Changing an antibody Fv against the hydrogenase assembly chaperone HypC/HupF

The target was the hydrogenase assembly chaperone HypC/HupF from Sutterellaceae.

Target sequence: MCLAIPARITRVADDGRTAEADIGGIEKSIDVSLIDDPKPDDWVIVHVGFALNRISPEEAAETLKLINAEGGLS

Starting Fv, numbered sequentially along each chain: VH: EVQLQQSGAELVKPGASVKLSCTASGFSITNNFMHWVKQRPEKGLEWIGRIYPYVNLLKYDPKFQDKATITADTSSNTAYLQLSSLTSEDTAVYYCAGGEPSAMNYWGQGTTLTVSS VL: DIQMTQSPASLSASVGETVTITCRASGNIRYRLAWYQQKQGKSPQLLVYNADTLADGVPSRFSGSGSGTQYSLKINSLQPEDFGSYYCQHISADSGTFGGGTKLEIK

Predicted starting complex, target first:
Amino acid sequence: MCLAIPARITRVADDGRTAEADIGGIEKSIDVSLIDDPKPDDWVIVHVGFALNRISPEEAAETLKLINAEGGLS
Amino acid sequence: EVQLQQSGAELVKPGASVKLSCTASGFSITNNFMHWVKQRPEKGLEWIGRIYPYVNLLKYDPKFQDKATITADTSSNTAYLQLSSLTSEDTAVYYCAGGEPSAMNYWGQGTTLTVSS
Amino acid sequence: DIQMTQSPASLSASVGETVTITCRASGNIRYRLAWYQQKQGKSPQLLVYNADTLADGVPSRFSGSGSGTQYSLKINSLQPEDFGSYYCQHISADSGTFGGGTKLEIK
């Protein structure tokens, strides 16, 4: 099952195409080539390893509440 | 054999609305960006917007926000473009395109829309 | 809003010549750029993505380059089938803006 989930960028690679992000408490590498000017602490929505769009911290918090209330991520 | 098959040509009157379709085969639109592009006669390409169907994530060029509505039906593997309040300025060929996040790899054949009295 | 300025608007060249088409972005797009070819009466086709990566099946006489705000498509040793229009595109989550296009006429 593949969920689209909020992630917080922690580090952006020098090429601007990959980043490390905190996804549901786990740090993973993601593709940020669609995100213009990605920066640490930016929130993004991630699906199948790709950051699809930038989201606000408020939107991320609300989405995480919904995911956690439905039993969370595995 | 990836293919995007678009609906047929439309001849409509000013003030009407039209809904164009784009059905994919050879891949699922669910996990791909699907884009719509306008091309008026002897003019360049204009990006209308795109959808990521899995989460219904939409983005429009500001010029089209009051004109276009993009939707998708993942069960039929079909993306749609609805254009409202048609005028002669809407006469164009409309393309759907999709594929990898960083590019529009696959293009439909185009749908000609003519708005005329 | 990133605007894309493509030049030249039209270009005539002979078979065998090398031509270069340029795109300038109004802000840094950091390789988020694609190039397309559209032959008369046909749908556009992808040539280059990520500024410098050739799409599958595209002849090696095509190449993309650039960084920051300035990008180029180069066509070495023009062939008759290269006639048509070329478009750059800034493609990202927030944008799909095309440049104005370049009509390439052979002879």

All structures and effects on binding here were computed, and none was tested by experiment.

1. With heavy S102L and light A93S, predicted affinity rose over the starting design. In CDR-H3, the serine had only grazed the target, whereas leucine packed against hydrophobic target L34 and F50. In CDR-L3, S93 kept alanine's contacts with target L34 and added hydrogen bonds to target N53 and the backbone of L34 and L52. Either change could have helped, and the pair became the incumbent.

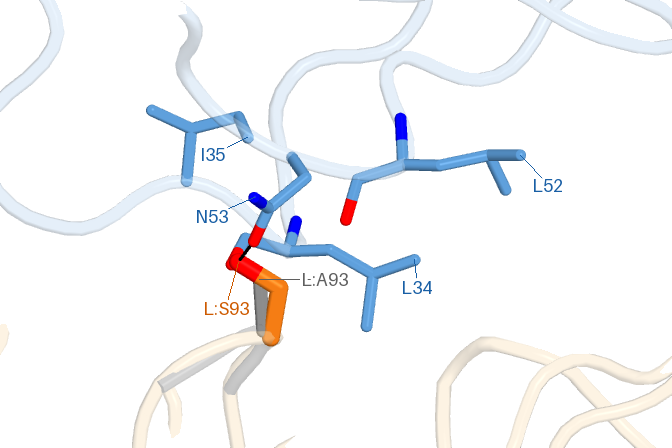
Light A93S beside target L34, I35, L52 and N53, with the old side chain gray, the new one orange and target residues blue. Only one of the repeated predictions is pictured each time, with dashes for its possible hydrogen bonds; some don't hold up in repeat predictions, and the text doesn't count them.

2. The variant with heavy Y52L and L102T was predicted to perform far worse than the incumbent. It gave no reliable pose. Y52 in CDR-H2 had hydrogen-bonded to target H47 and packed against it and target L52. Leucine lacks that ring and hydroxyl, and threonine offers less hydrophobic surface at 102, so either could have been responsible.

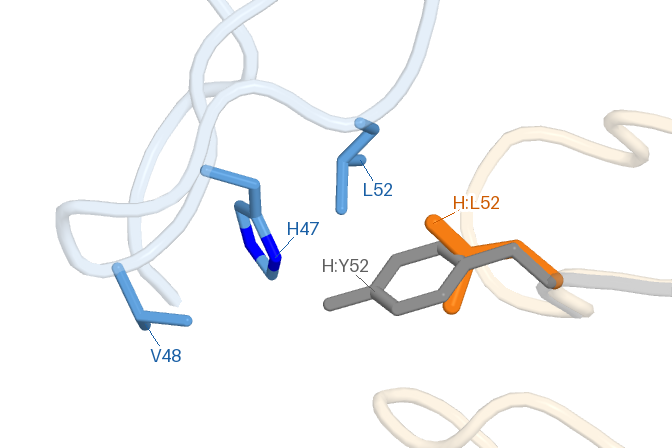
Heavy Y52L, laid onto the earlier pose, near target H47, V48 and L52.

3. The light S93T variant was a far worse predicted binder than the incumbent. The model could not place it with confidence. Threonine keeps the hydroxyl, so its extra methyl probably crowded the close approach to the target backbone around L34.

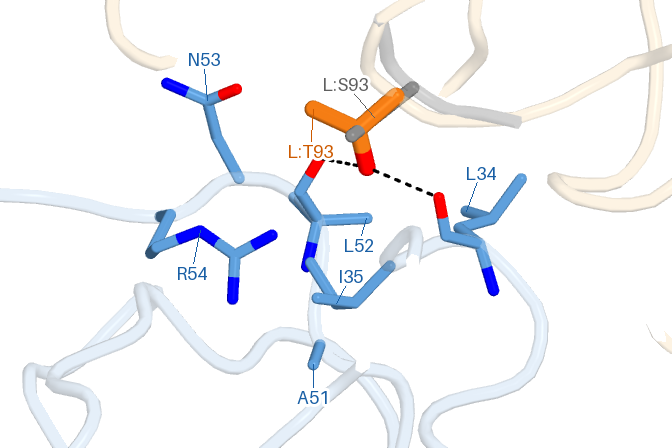
Light S93T near target L34, I35, L52 and N53.

4. Once heavy Y52R and light S93D went in, binding was expected to fall far below the incumbent's. No dependable pose emerged. Arginine replaced a packed ring with a flexible, charged chain, while aspartate normally cannot donate hydrogen bonds to backbone carbonyls as serine can. Their effects could not be separated.

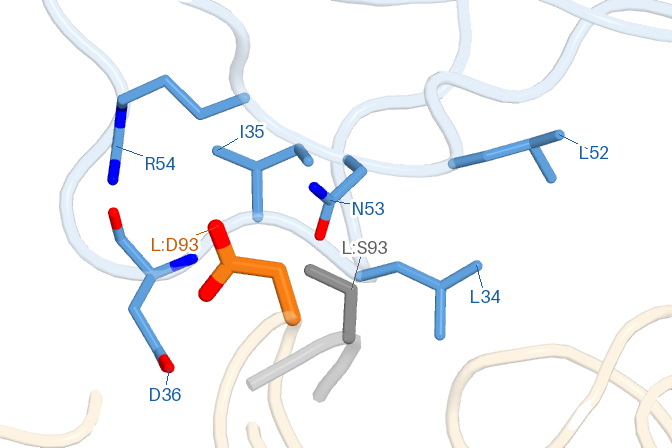
Light S93D, laid onto the earlier pose, near target L34, D36, L52 and N53.

5. As a result of light S93I and D94Q, much of the predicted affinity was lost. The pose was again uncertain. Glutamine removed a negative charge that had sat near target D36, but any benefit may have been masked by a bulky isoleucine replacing the hydrogen-bonding serine.

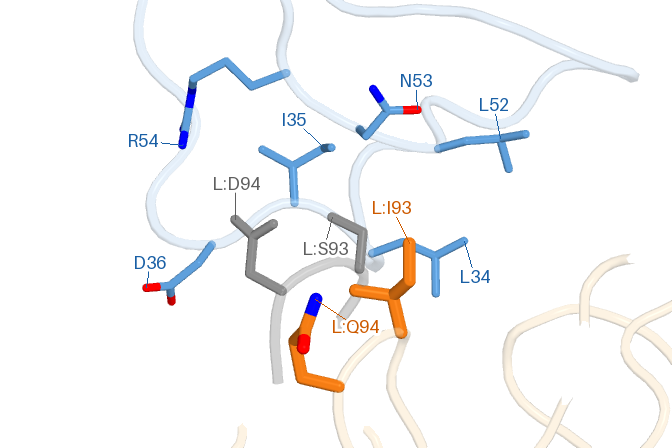
Light S93I and D94Q near target L34, D36, N53 and R54.

6. Against the target, heavy Y54F was predicted to perform on par with the incumbent, which stayed. This CDR-H2 ring lost its hydrogen bond to the target C2 backbone and its contact with target M1, but packed against C2 and H47. The hydroxyl apparently contributed little.

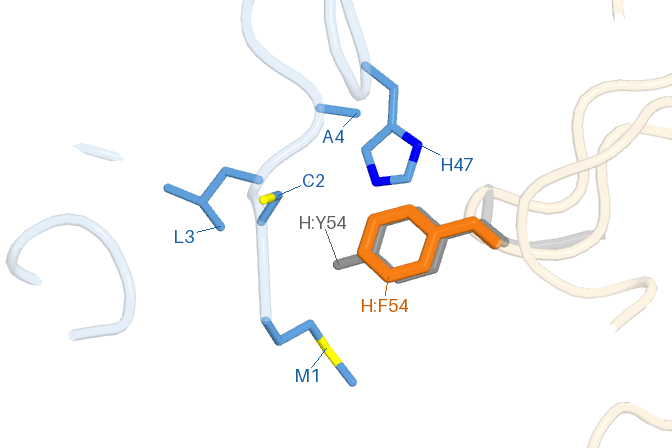
Heavy Y54F beside target M1, C2, A4 and H47.

7. Light R30M with S92G made a far worse predicted binder than the incumbent. There was no trustworthy pose to inspect. R30 in CDR-L1 had hydrogen-bonded to the backbone of target A13 and D14, in an acidic loop, and S92 in CDR-L3 to target D36. Neither new side chain could supply those bonds, though which loss mattered more was unresolved.

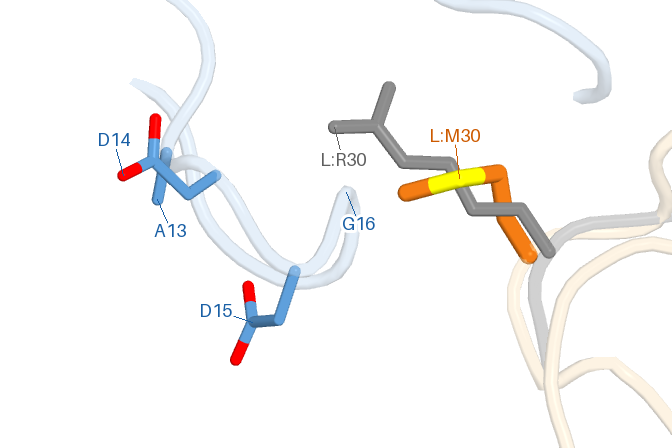
Light R30M, laid onto the earlier pose, near target A13, D14, D15 and G16.

8. With heavy Y52N and light Y31L, binding was expected to decrease relative to the incumbent. The variant could not be positioned reliably. Heavy Y52 had rested on target H47 and L52, and light Y31 in CDR-L1 on target D15 and R17. Smaller side chains plausibly covered one or both surfaces less well.

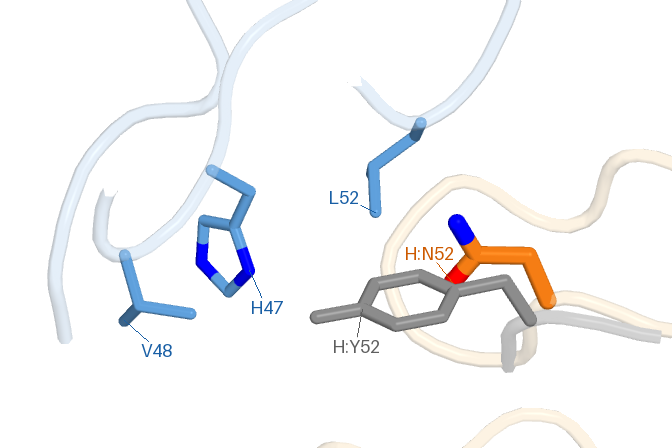
Heavy Y52N, laid onto the earlier pose, near target H47, V48 and L52.

9. Heavy L102F caused a large loss of predicted affinity. No convincing pose was found. Leucine had fitted against target L34 and F50, and the larger, rigid ring may have been too much for that space.

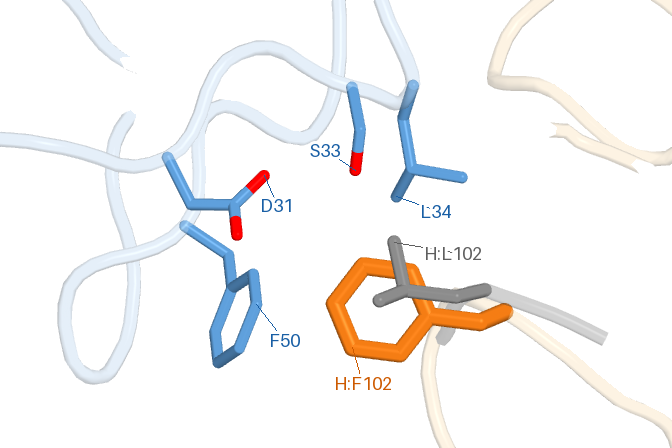
Heavy L102F near target D31, S33, L34 and F50.

10. The variant with heavy F33N and light S95H was predicted to outperform the incumbent, and replaced it. In CDR-H1, phenylalanine's packing on target L34 and L52 gave way to asparagine's hydrogen bonds with target N53 and the L52 backbone. In CDR-L3, H95 hydrogen-bonded to target D36, where serine had made no lasting contact. Heavy Y52 also traded target H47 for I45 and N53. The new polar pairings looked useful, but this variant could not apportion the credit.

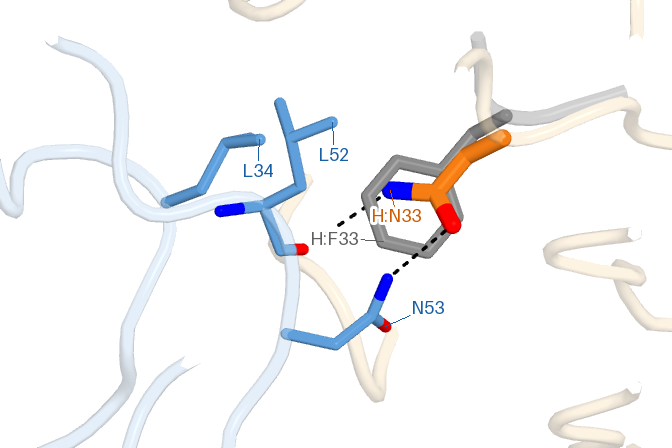
Heavy F33N near target L34, L52 and N53, with the old binder laid onto the new pose.

11. The heavy V55L variant was a far better predicted binder than the incumbent and was carried forward. Valine in CDR-H2 had scarcely reached target I45 and T63, while leucine packed against I45 on its strand. The extra hydrophobic reach probably explained the gain, which came despite heavy Y54 losing a hydrogen bond to the target A4 backbone.

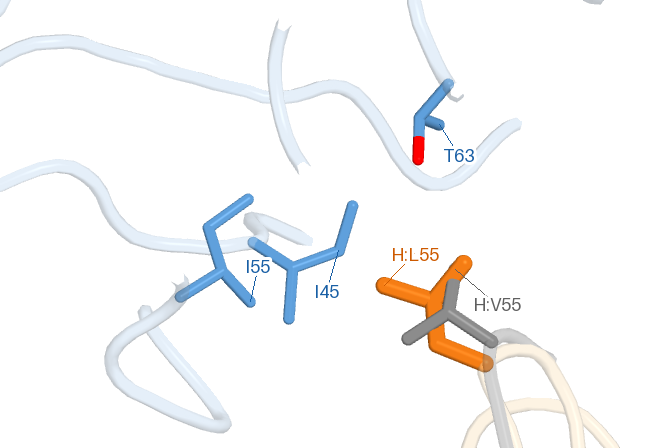
Heavy V55L beside target I45, I55 and T63.

12. Once light S93I was tried alone, binding was expected to drop far below the incumbent's. Isoleucine kept the backbone-to-backbone hydrogen bond with target L34 and packed against target L34, I35, N53 and R54, but lost serine's side-chain bond to the L34 backbone. As with threonine, the site seemed to reject branched bulk, even when it added contacts.

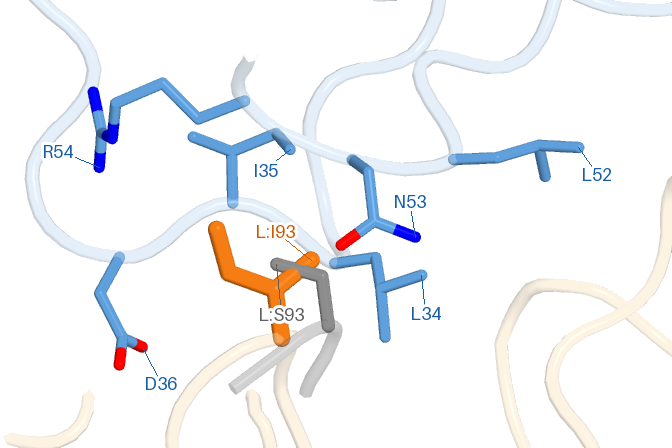
Light S93I beside target L34, I35, N53 and R54.

13. As a result of heavy Y52I, predicted affinity fell sharply. The pose became unreliable. Tyrosine had by now been packing across target I45, L52 and N53 without its earlier hydrogen bond, which suggested that the broad ring was what isoleucine failed to replace.

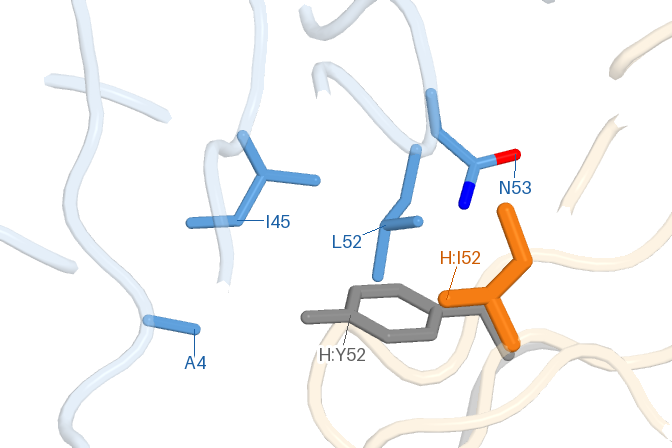
Heavy Y52I, laid onto the earlier pose, near target A4, I45, L52 and N53.

14. Against the target, heavy L57V with light S92M was predicted to perform far worse than the incumbent. The shorter valine in CDR-H2 only brushed target N53, where leucine had packed. Methionine lay against target L34, I35 and D36, but the hydrogen bonds to D36 from light S92 and H95 both disappeared. Depriving that carboxylate of partners was a likely cost, although the valine may have contributed.

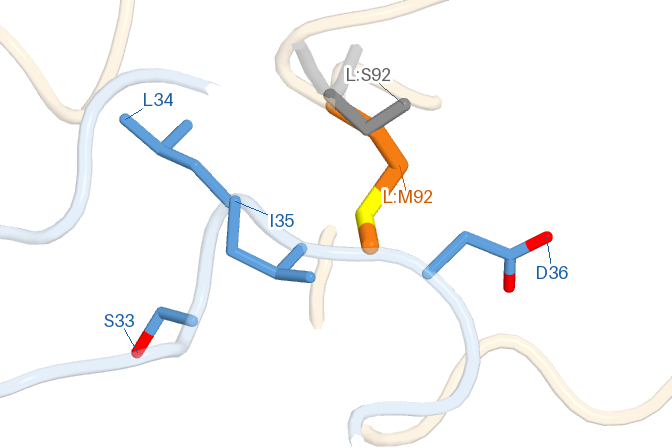
Light S92M beside target S33, L34, I35 and D36.

15. Light I91A gave a better predicted binder and became the incumbent. Isoleucine in CDR-L3 had only skimmed target L34, and alanine made no steady contact, so the effect was presumably indirect. Light Y31 gained packing on target D15, light R32 a hydrogen bond to the target V32 backbone, and light N50 a backbone hydrogen bond to target R17. Light D94 also no longer sat close to the like charge of target D36.

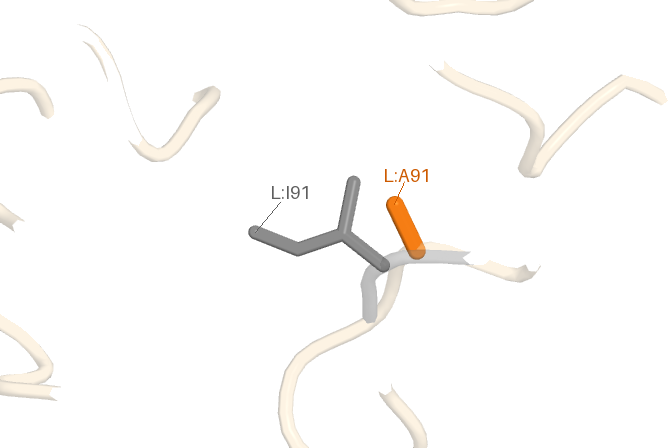
Light I91A, with no target residue close enough to be drawn.

16. With heavy N33F, binding was expected to decrease greatly relative to the incumbent. The restored phenylalanine packed on target L52 but gave up the hydrogen bonds to its backbone and to target N53, and heavy N31, Y52 and Y54 each lost a contact. This reversal isolated position 33 and supported asparagine's value there.

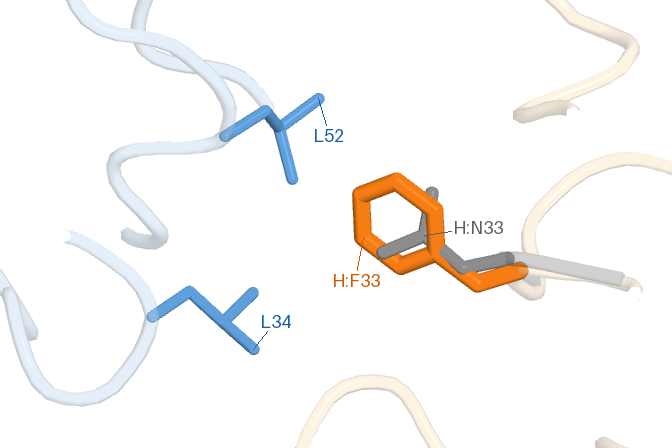
Heavy N33F near target L34 and L52, with the old binder laid onto the new pose.

17. Heavy L55F with P101D cost a great deal of predicted affinity. Phenylalanine kept target I45 but exchanged T63 for I55 and E59. Aspartate in CDR-H3 stayed against target F50 and hydrogen-bonded to target H47, while light H90 lost its bond to target D36. An oversized ring or a charge beside a hydrophobic residue could have been at fault, but the contacts did not settle it.

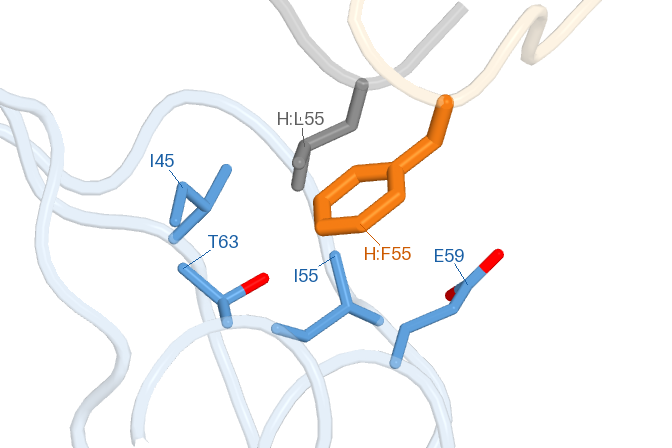
Heavy L55F beside target I45, I55, E59 and T63.

The best design overall was variant 15, predicted with a confident interface to bind far better than the start. It carried heavy F33N, V55L and S102L, and light I91A, A93S and S95H.

Final sequence: VH: EVQLQQSGAELVKPGASVKLSCTASGFSITNNNMHWVKQRPEKGLEWIGRIYPYLNLLKYDPKFQDKATITADTSSNTAYLQLSSLTSEDTAVYYCAGGEPLAMNYWGQGTTLTVSS VL: DIQMTQSPASLSASVGETVTITCRASGNIRYRLAWYQQKQGKSPQLLVYNADTLADGVPSRFSGSGSGTQYSLKINSLQPEDFGSYYCQHASSDHGTFGGGTKLEIK

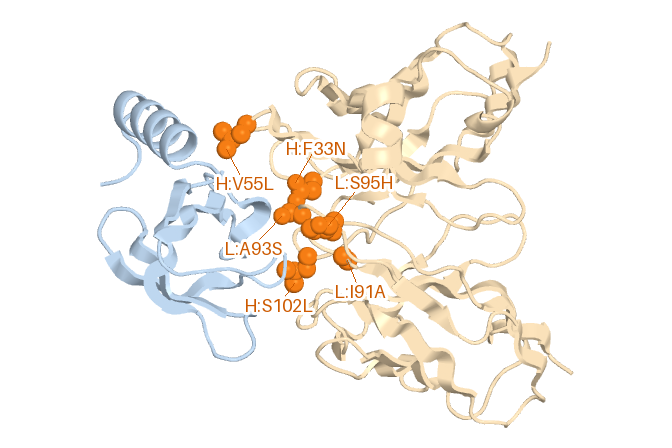
The final complex, with the target pale blue, the binder pale orange and side chains that differ from the start as orange spheres.

On the heavy chain, the predictions favored tyrosine at 52 across target I45, L52 and N53, leucine at 55 against target I45 and T63, and asparagine at 33 to hydrogen-bond with target N53 and the L52 backbone. Either tyrosine or phenylalanine served at 54. Leucine was preferred to phenylalanine at 102, though it was not among the final contacts.

On the light chain, they favored small residues: serine at 93 against the target backbone, and alanine at 91. The best design also surrounded target D36 with hydrogen-bonding H90, S92 and H95, bonded R30 and R32 to target loop backbone, and met target R17 with Y31 and a salt bridge from D52. Those residues were never changed singly, so their individual worth was less certain.

The predictions argued against branched side chains at light 93, losing the ring at heavy 52, phenylalanine at heavy 33 or 102, and, more tentatively, trading the hydrogen bonds to target D36 for hydrophobic packing.